The target is an N-acetyltransferase domain-containing protein from Deinococcus: MLRRHWLTVMAGVGPDFLRLGIEEDGRLIGYTDLADLTRTSGEFGIALGDPAAWGQGRGTRAGRLMLAHAFGPLGLLEVRAEVHAPNARSHALMRRLGFVRAGEGEPDLYRGERVPVWRYHLTRDAFTF

The starting antibody Fv has a heavy chain (HC) and a light chain (LC), each numbered sequentially: VH: QVQLLESGAVLARPGTSVKISCKASGFTFTSFNAHWVKQRPGQGLEWIGGNYRQSGEIMYDPKFQGRVTITADTSTSTVFMELSSLRSEDTAVYYCARAYLLTLGYWGQGTLVTVSS VL: DIQMTQSPSSLSASVGDRVTITCKASQDIEDLLSWYQQKPEKAPKSLIYYTIFLSDGVPSRFSGSGSGTDYTLTISSLQPEDFATYYCLQLLSNVPTFGGGTKVEIK

Predicted structure:
Amino acid sequence: MLRRHWLTVMAGVGPDFLRLGIEEDGRLIGYTDLADLTRTSGEFGIALGDPAAWGQGRGTRAGRLMLAHAFGPLGLLEVRAEVHAPNARSHALMRRLGFVRAGEGEPDLYRGERVPVWRYHLTRDAFTF
Amino acid sequence: QVQLLESGAVLARPGTSVKISCKASGFTFTSFNAHWVKQRPGQGLEWIGGNYRQSGEIMYDPKFQGRVTITADTSTSTVFMELSSLRSEDTAVYYCARAYLLTLGYWGQGTLVTVSS
Amino acid sequence: DIQMTQSPSSLSASVGDRVTITCKASQDIEDLLSWYQQKPEKAPKSLIYYTIFLSDGVPSRFSGSGSGTDYTLTISSLQPEDFATYYCLQLLSNVPTFGGGTKVEIK
Repeated sequence: MLRRHWLTVMAGVGPDFLRLGIEEDGRLIGYTDLADLTRTSGEFGIALGDPAAWGQGRGTRAGRLMLAHAFGPLGLLEVRAEVHAPNARSHALMRRLGFVRAGEGEPDLYRGERVPVWRYHLTRDAFTF
Repeated sequence: QVQLLESGAVLARPGTSVKISCKASGFTFTSFNAHWVKQRPGQGLEWIGGNYRQSGEIMYDPKFQGRVTITADTSTSTVFMELSSLRSEDTAVYYCARAYLLTLGYWGQGTLVTVSS
Repeated sequence: DIQMTQSPSSLSASVGDRVTITCKASQDIEDLLSWYQQKPEKAPKSLIYYTIFLSDGVPSRFSGSGSGTDYTLTISSLQPEDFATYYCLQLLSNVPTFGGGTKVEIK
């Protein structure tokens, strides 16, 4: 069961970056972050380090938590994300969170290979049910 | 400021239909994630149906499907709910609401529909 | 198809009391639960979204908690303006459903 923990700002990363630890039963299982923050926008990221956490909706719940914080208390108007083309799990997560495809980014390394990158976009007004 | 303004109260006879409007203002209407909620006198809130932004699909609670039709006119930023074959238990206040931030964040003032013979 | 059981259906309390209202879902709703306040003859007002986040303008004496099937709204120190009816709403399914409501009355 995901346990909500309040924000820990990662000092020393810069004023345009926010990372939240994802905890379950008192244990850290991953991170979600907003990078390149401005007053109106940021780039969403998520990583689950515990393989046992995958496939149980934990990414979706943690992603919703960060997006609810981004669009509510932080007042962002838009959030973007990039996903390596072969990463099917992350593409499914983007769809469940309500992101829509917005194009391709610069190729990047994924498990040692340069692969295409898909760009995703979500607006505050589209963050709903 | 976002505002939702509903049409005025309606007195109707059983077996007729009513169409309620909900006009939005204070935002750019490129999508209108609108939902309708019923409240009978002295009773709780009951979700009727809504337009889901992600799919563009209109969904209804099965209890109302077949008698309720939700439509929208984007040129006037207006959403409509039509309830047909009116019965006495349809006497209620009908709210429109806009989904925002995983909640029904904005609400109209409510439209009283009274069904009497 | 997801039933929300809200309790109690009513309660009497005094100003300054701590008030706790619960909603239980018939299945895991993945924290997709919102809370609303409704005063007589007024539209509902959003209080809390995604279980824990306060809607704009909501005082910090309101808080939400819970997960899975069990969710709670707490008012830490009841104020005169808090006498109202409170509703939860699950947003997981394509047919959102409200709890039955909790009327908070002055003692």

All structures and outcomes here are computational predictions, not measurements.

## Mutant 1

Could Y to P at HC position 52, with A to K at HC 99, weaken the interaction? Both original residues pack against target F129.

Yes, it likely weakens it greatly, so the starting antibody remains the working design. HC K99 hydrogen-bonds to the backbone of target T128, but HC positions 35, 52 and 99 all lose their packing on F129. Disrupting that phenylalanine's surroundings is the probable cost.

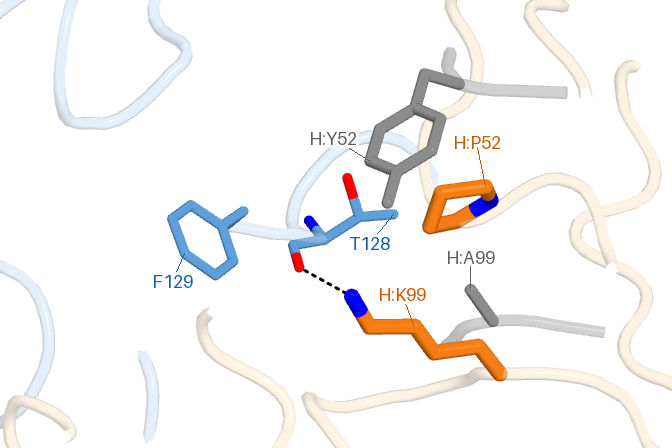
HC A99K and Y52P near target T128 and F129, with old side chains gray, new ones orange and target residues blue. Here and below, any dashes link polar atoms that lie close in one sampled model; only those that persist from model to model count as bonds in the text.

## Mutant 2

Could D to E at LC position 31, with L to Q at LC 32, cost the binder some grip? LC D31 forms a salt bridge with target R4, and LC L32 rests against target R64.

No, the predicted grip tightens, and both edits join the working design. LC E31 pairs with target R61 instead, while LC Q32 still meets R64. Glutamate's longer reach and glutamine's polarity may suit these arginines.

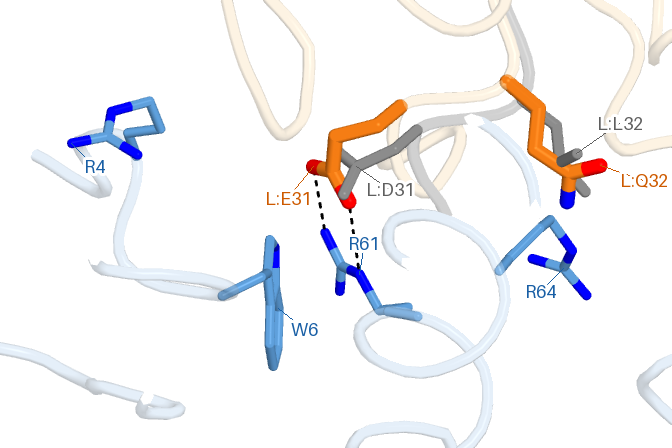
LC D31E and L32Q with target R4, R61 and R64.

## Mutant 3

Does Y to E at HC position 100, with L to A at LC 91 and P to L at LC 96, leave binding unchanged? HC Y100 hydrogen-bonds to target R124 and T128, LC L91 packs on target F129, and LC P96 has no stable contact.

No, predicted binding goes up, and all three are kept. HC E100 forms a salt bridge with R124 and retains the backbone bond to T128, while LC A91 and L96 both touch F129. Charge pairing and a better fit around the ring could each contribute.

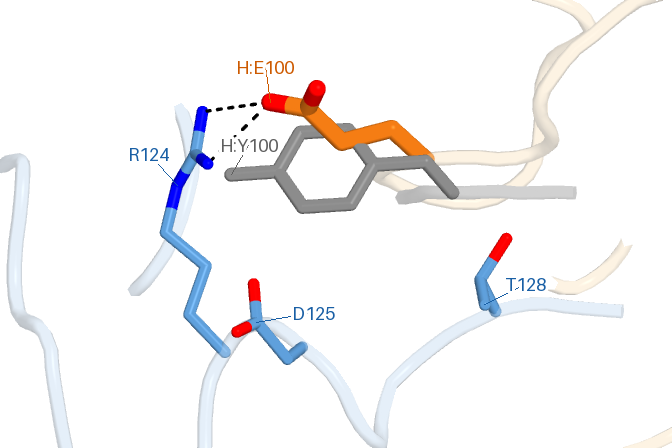
HC Y100E with target R124, D125 and T128.

## Mutant 4

Could S to R at HC position 31, with A to R at HC 99, weaken the interaction? HC S31 lies against target D125, and HC A99 against target T128 and F129.

Yes, a large loss is predicted, and neither edit is kept. The complex cannot be modelled reliably, leaving the new contacts unknown. As with lysine earlier, a long, charged side chain at HC 99 may crowd F129.

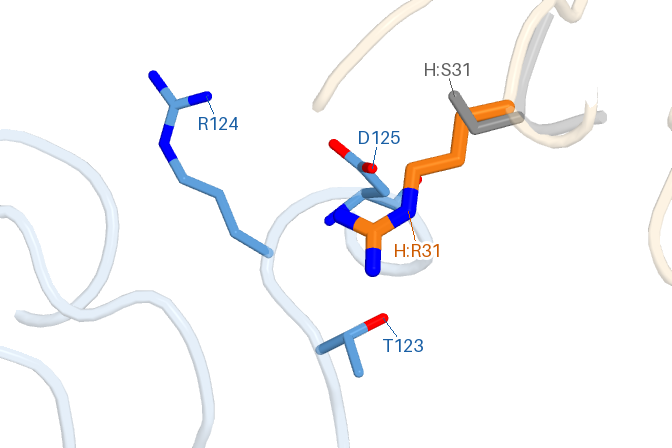
HC S31R, overlaid on the working design's pose, near target R124 and D125.

## Mutant 5

Could E to N at HC position 100, with Q to E at LC 32, cost some grip? HC E100 pairs with target R124, and LC Q32 packs against target R64.

Yes, the modelled grip loosens, so the working design stands. LC E32 gains a salt bridge to R64, but neutral HC N100 loses the one to R124 and only grazes the target. That loss, along with reduced packing by HC N33 and H35 on target F129, may outweigh the gain.

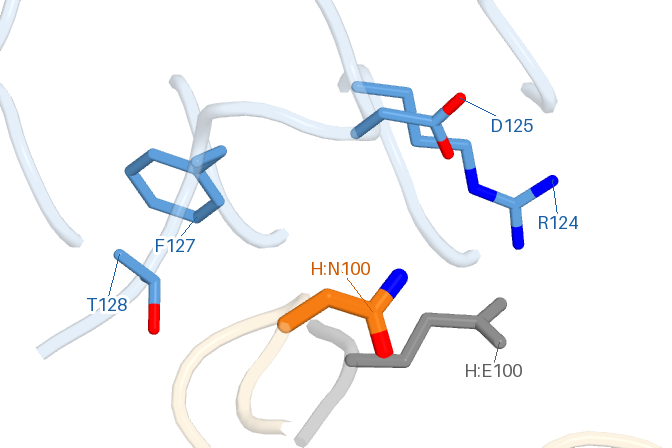
HC E100N near target R124, D125, F127 and T128.

## Mutant 6

Does S to R at HC position 31, with A to R at HC 99 and F to I at LC 53, leave binding unchanged? The HC residues touch target D125, T128 and F129, while LC F53 covers target L65, A68, H69 and P73.

No, predicted binding falls sharply, and the edits are discarded. No dependable pose emerges. The two arginines fare very poorly without the LC edit too, so this says little about isoleucine.

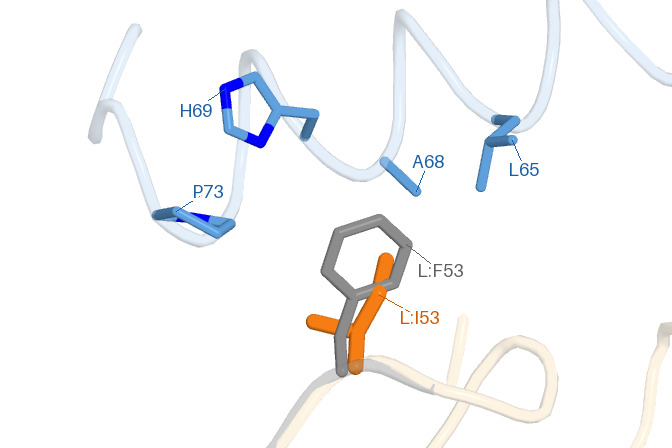
LC F53I, overlaid on the working design's pose, with target L65, A68, H69 and P73.

## Mutant 7

Could L to I at HC position 101, L to V at HC 102 and Y to S at LC 49 weaken the interaction? HC L101 packs on target F71 and R124, and HC L102 on target R64 and F127 to F129. LC Y49 just brushes target A68, G72 and P73.

Yes, it likely weakens it severely, and none is kept. The pose is too uncertain to read contacts from. Isoleucine and valine branch nearer the backbone than leucine and may fit poorly, though losing the tyrosine could also matter.

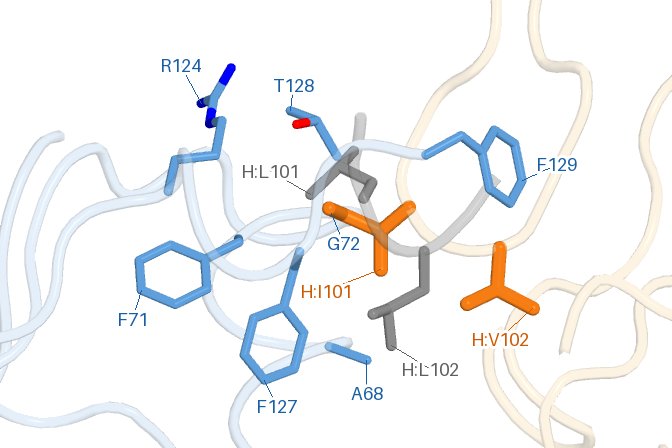
HC L101I and L102V near target F71, R124 and F127 to F129.

## Mutant 8

Could F to Y at HC position 32, with E to R at HC 100, cost some grip? HC F32 has no lasting target contact, whereas HC E100 pairs with target R124.

Yes, the computed grip loosens, and both are dropped. HC Y32 stays out of contact, HC R100 puts positive charge beside R124, and HC R98 loses a salt bridge to target D125. Trading attraction for repulsion is the likeliest cause.

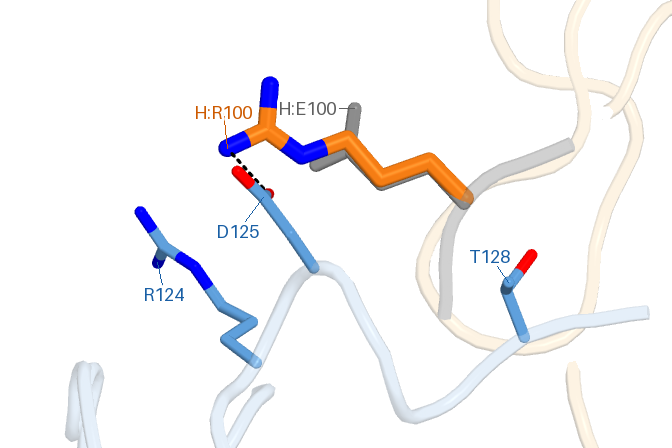
HC E100R with target R124, D125 and T128.

## Mutant 9

Does T to R at HC position 103, with Y to V at LC 50, leave binding unchanged? HC T103 grazes target F129. LC Y50 hydrogen-bonds to the backbone of target R61 and packs on target R64, L65 and A68.

No, predicted binding rises, and both enter the working design. LC V50 keeps only A68, and HC R103 sits near the like-charged target R124, so their own contacts do not explain the gain. It may be indirect: HC R53 now packs on target A126 and T128 and forms a backbone hydrogen bond with F129.

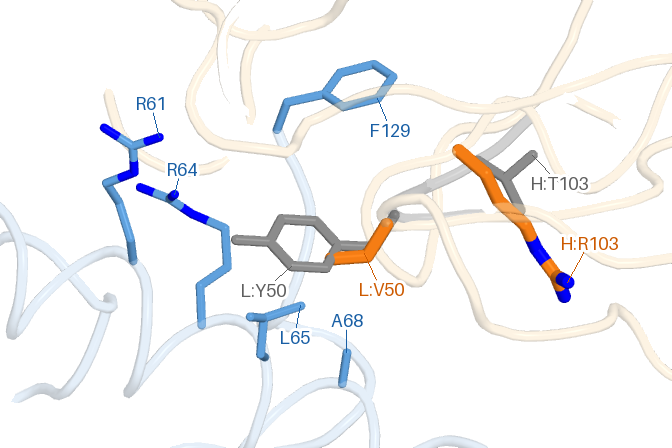
LC Y50V and HC T103R with target R61, R64, L65, A68 and F129.

## Mutant 10

Could L to W at HC position 101, with L to M at HC 102, weaken the interaction? These leucines pack against target R64, F71, R124 and F127 to F129.

Yes, it is expected to weaken it greatly, so the leucines stay. HC M102 keeps its predecessor's contacts, but HC W101 loses F71 while hydrogen-bonding to the R124 backbone. The salt bridge from HC E100 to R124 also disappears, suggesting that the bulky ring disturbs its neighbours.

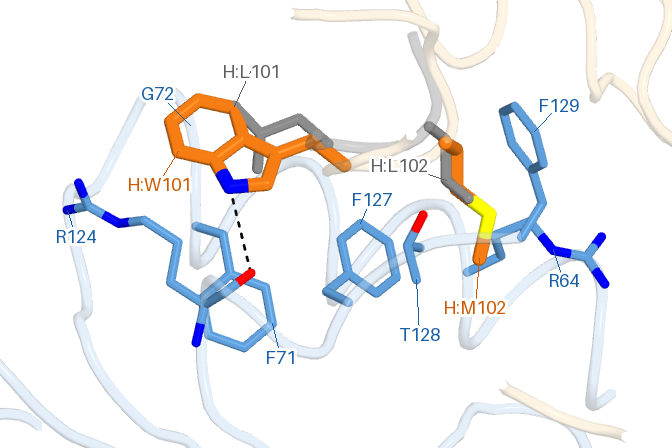
HC L101W and L102M near target R64, F71, R124 and F127 to F129.

## Mutant 11

Could E to D at LC position 30, with Q to D at LC 32, cost some grip? LC E30 packs on target R61 and forms a salt bridge with target R64, which LC Q32 also touches.

Yes, the predicted grip loosens markedly, and neither is kept. LC D30 shifts its salt bridge to R61, and LC D32 hardly reaches R64. Aspartate has a suitable charge but seems too short to hold R64.

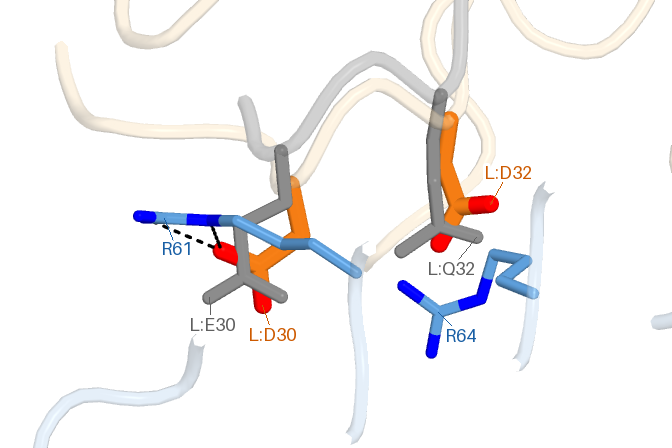
LC E30D and Q32D with target R61 and R64.

## Mutant 12

Does L to I at HC position 102, with V to A at LC 50, leave binding unchanged? HC L102 contacts target R64 and F127 to F129, and LC V50 rests on target A68.

No, modelled binding goes down, and the working design stands. HC I102 loses T128 and F129, while LC A50 only skims target L65 and A68. Thinner nonpolar packing at either site could be responsible.

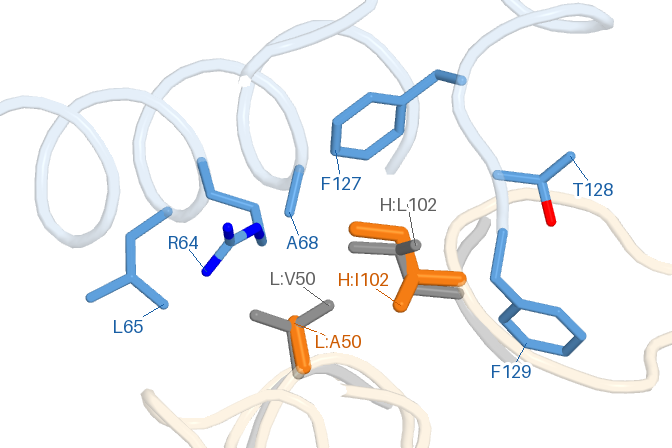
HC L102I and LC V50A near target R64, A68 and F127 to F129.

## Mutant 13

Could Y to R at HC position 52, with Y to V at LC 49, weaken the interaction? HC Y52 packs on target F129, and LC Y49 lightly touches target A68, G72 and P73.

Yes, it likely weakens it substantially, and both tyrosines stay. HC R52 still meets F129, while LC V49 has no stable contact. These changes hardly account for so large a drop, though an aromatic ring may suit F129 better than arginine does.

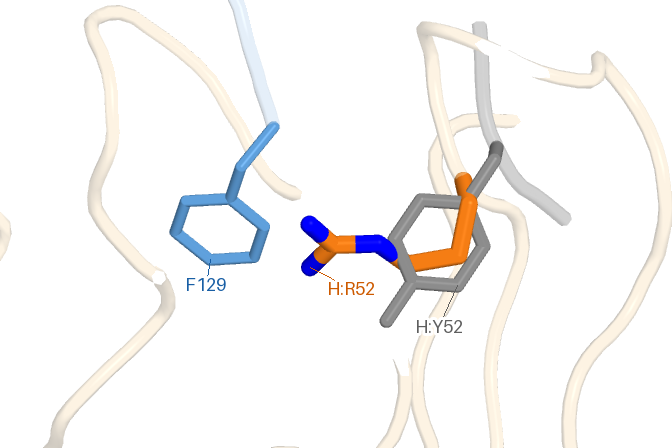
HC Y52R beside target F129.

## Mutant 14

Could Q to E at HC position 54, with R to L at HC 103, cost some grip? HC Q54 brushes target R95, L97, G98 and T128, and HC R103 lies near target R124.

Yes, the predicted grip loosens, and neither is kept. HC E54 merely grazes target A126, and HC L103 target F129. The like-charge pairing is gone, but so are the contacts of HC R53 with A126, T128 and F129, which may matter more.

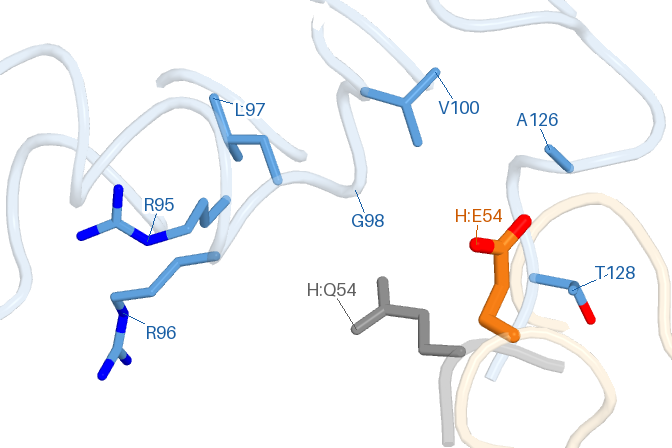
HC Q54E near target R95, L97, G98, A126 and T128.

## What the predictions favor

The best design overall is mutant 9, which carries HC Y100E and T103R with LC D31E, L32Q, Y50V, L91A and P96L. It has a confidently modelled interface and is predicted to bind far better than the starting antibody.

Its sequence is: VH: QVQLLESGAVLARPGTSVKISCKASGFTFTSFNAHWVKQRPGQGLEWIGGNYRQSGEIMYDPKFQGRVTITADTSTSTVFMELSSLRSEDTAVYYCARAELLRLGYWGQGTLVTVSS VL: DIQMTQSPSSLSASVGDRVTITCKASQDIEEQLSWYQQKPEKAPKSLIYVTIFLSDGVPSRFSGSGSGTDYTLTISSLQPEDFATYYCLQALSNVLTFGGGTKVEIK

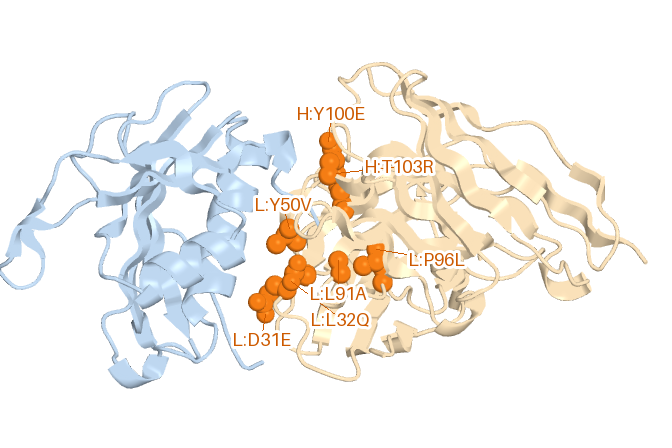
The final complex, with the target pale blue, the binder pale orange and side chains that differ from the start as orange spheres.

Because every mutant combines edits, preferences at single positions remain inferences. The predictions favor enclosing target F129 with largely nonpolar side chains: HC Y52, L102 and L104, a small HC A99, and LC A91 and L96. Leucine also suits HC 101, against target F71 and R124, while HC R53 holds the stretch from target A126 to F129.

For the target's arginines, they favor glutamate at HC 100 facing R124 and at LC 30 and 31 facing R64 and R61, supported by LC D28 and Q32. LC V50 and F53 supply nonpolar cover around target A68.

They disfavor long, positive side chains at HC 99, asparagine or arginine at HC 100, and aspartates at LC 30 and 32 together. Replacing the HC 101 and 102 leucines, or the tyrosines at HC 52 and LC 49, also accompanies weaker predicted binding in every combination tried.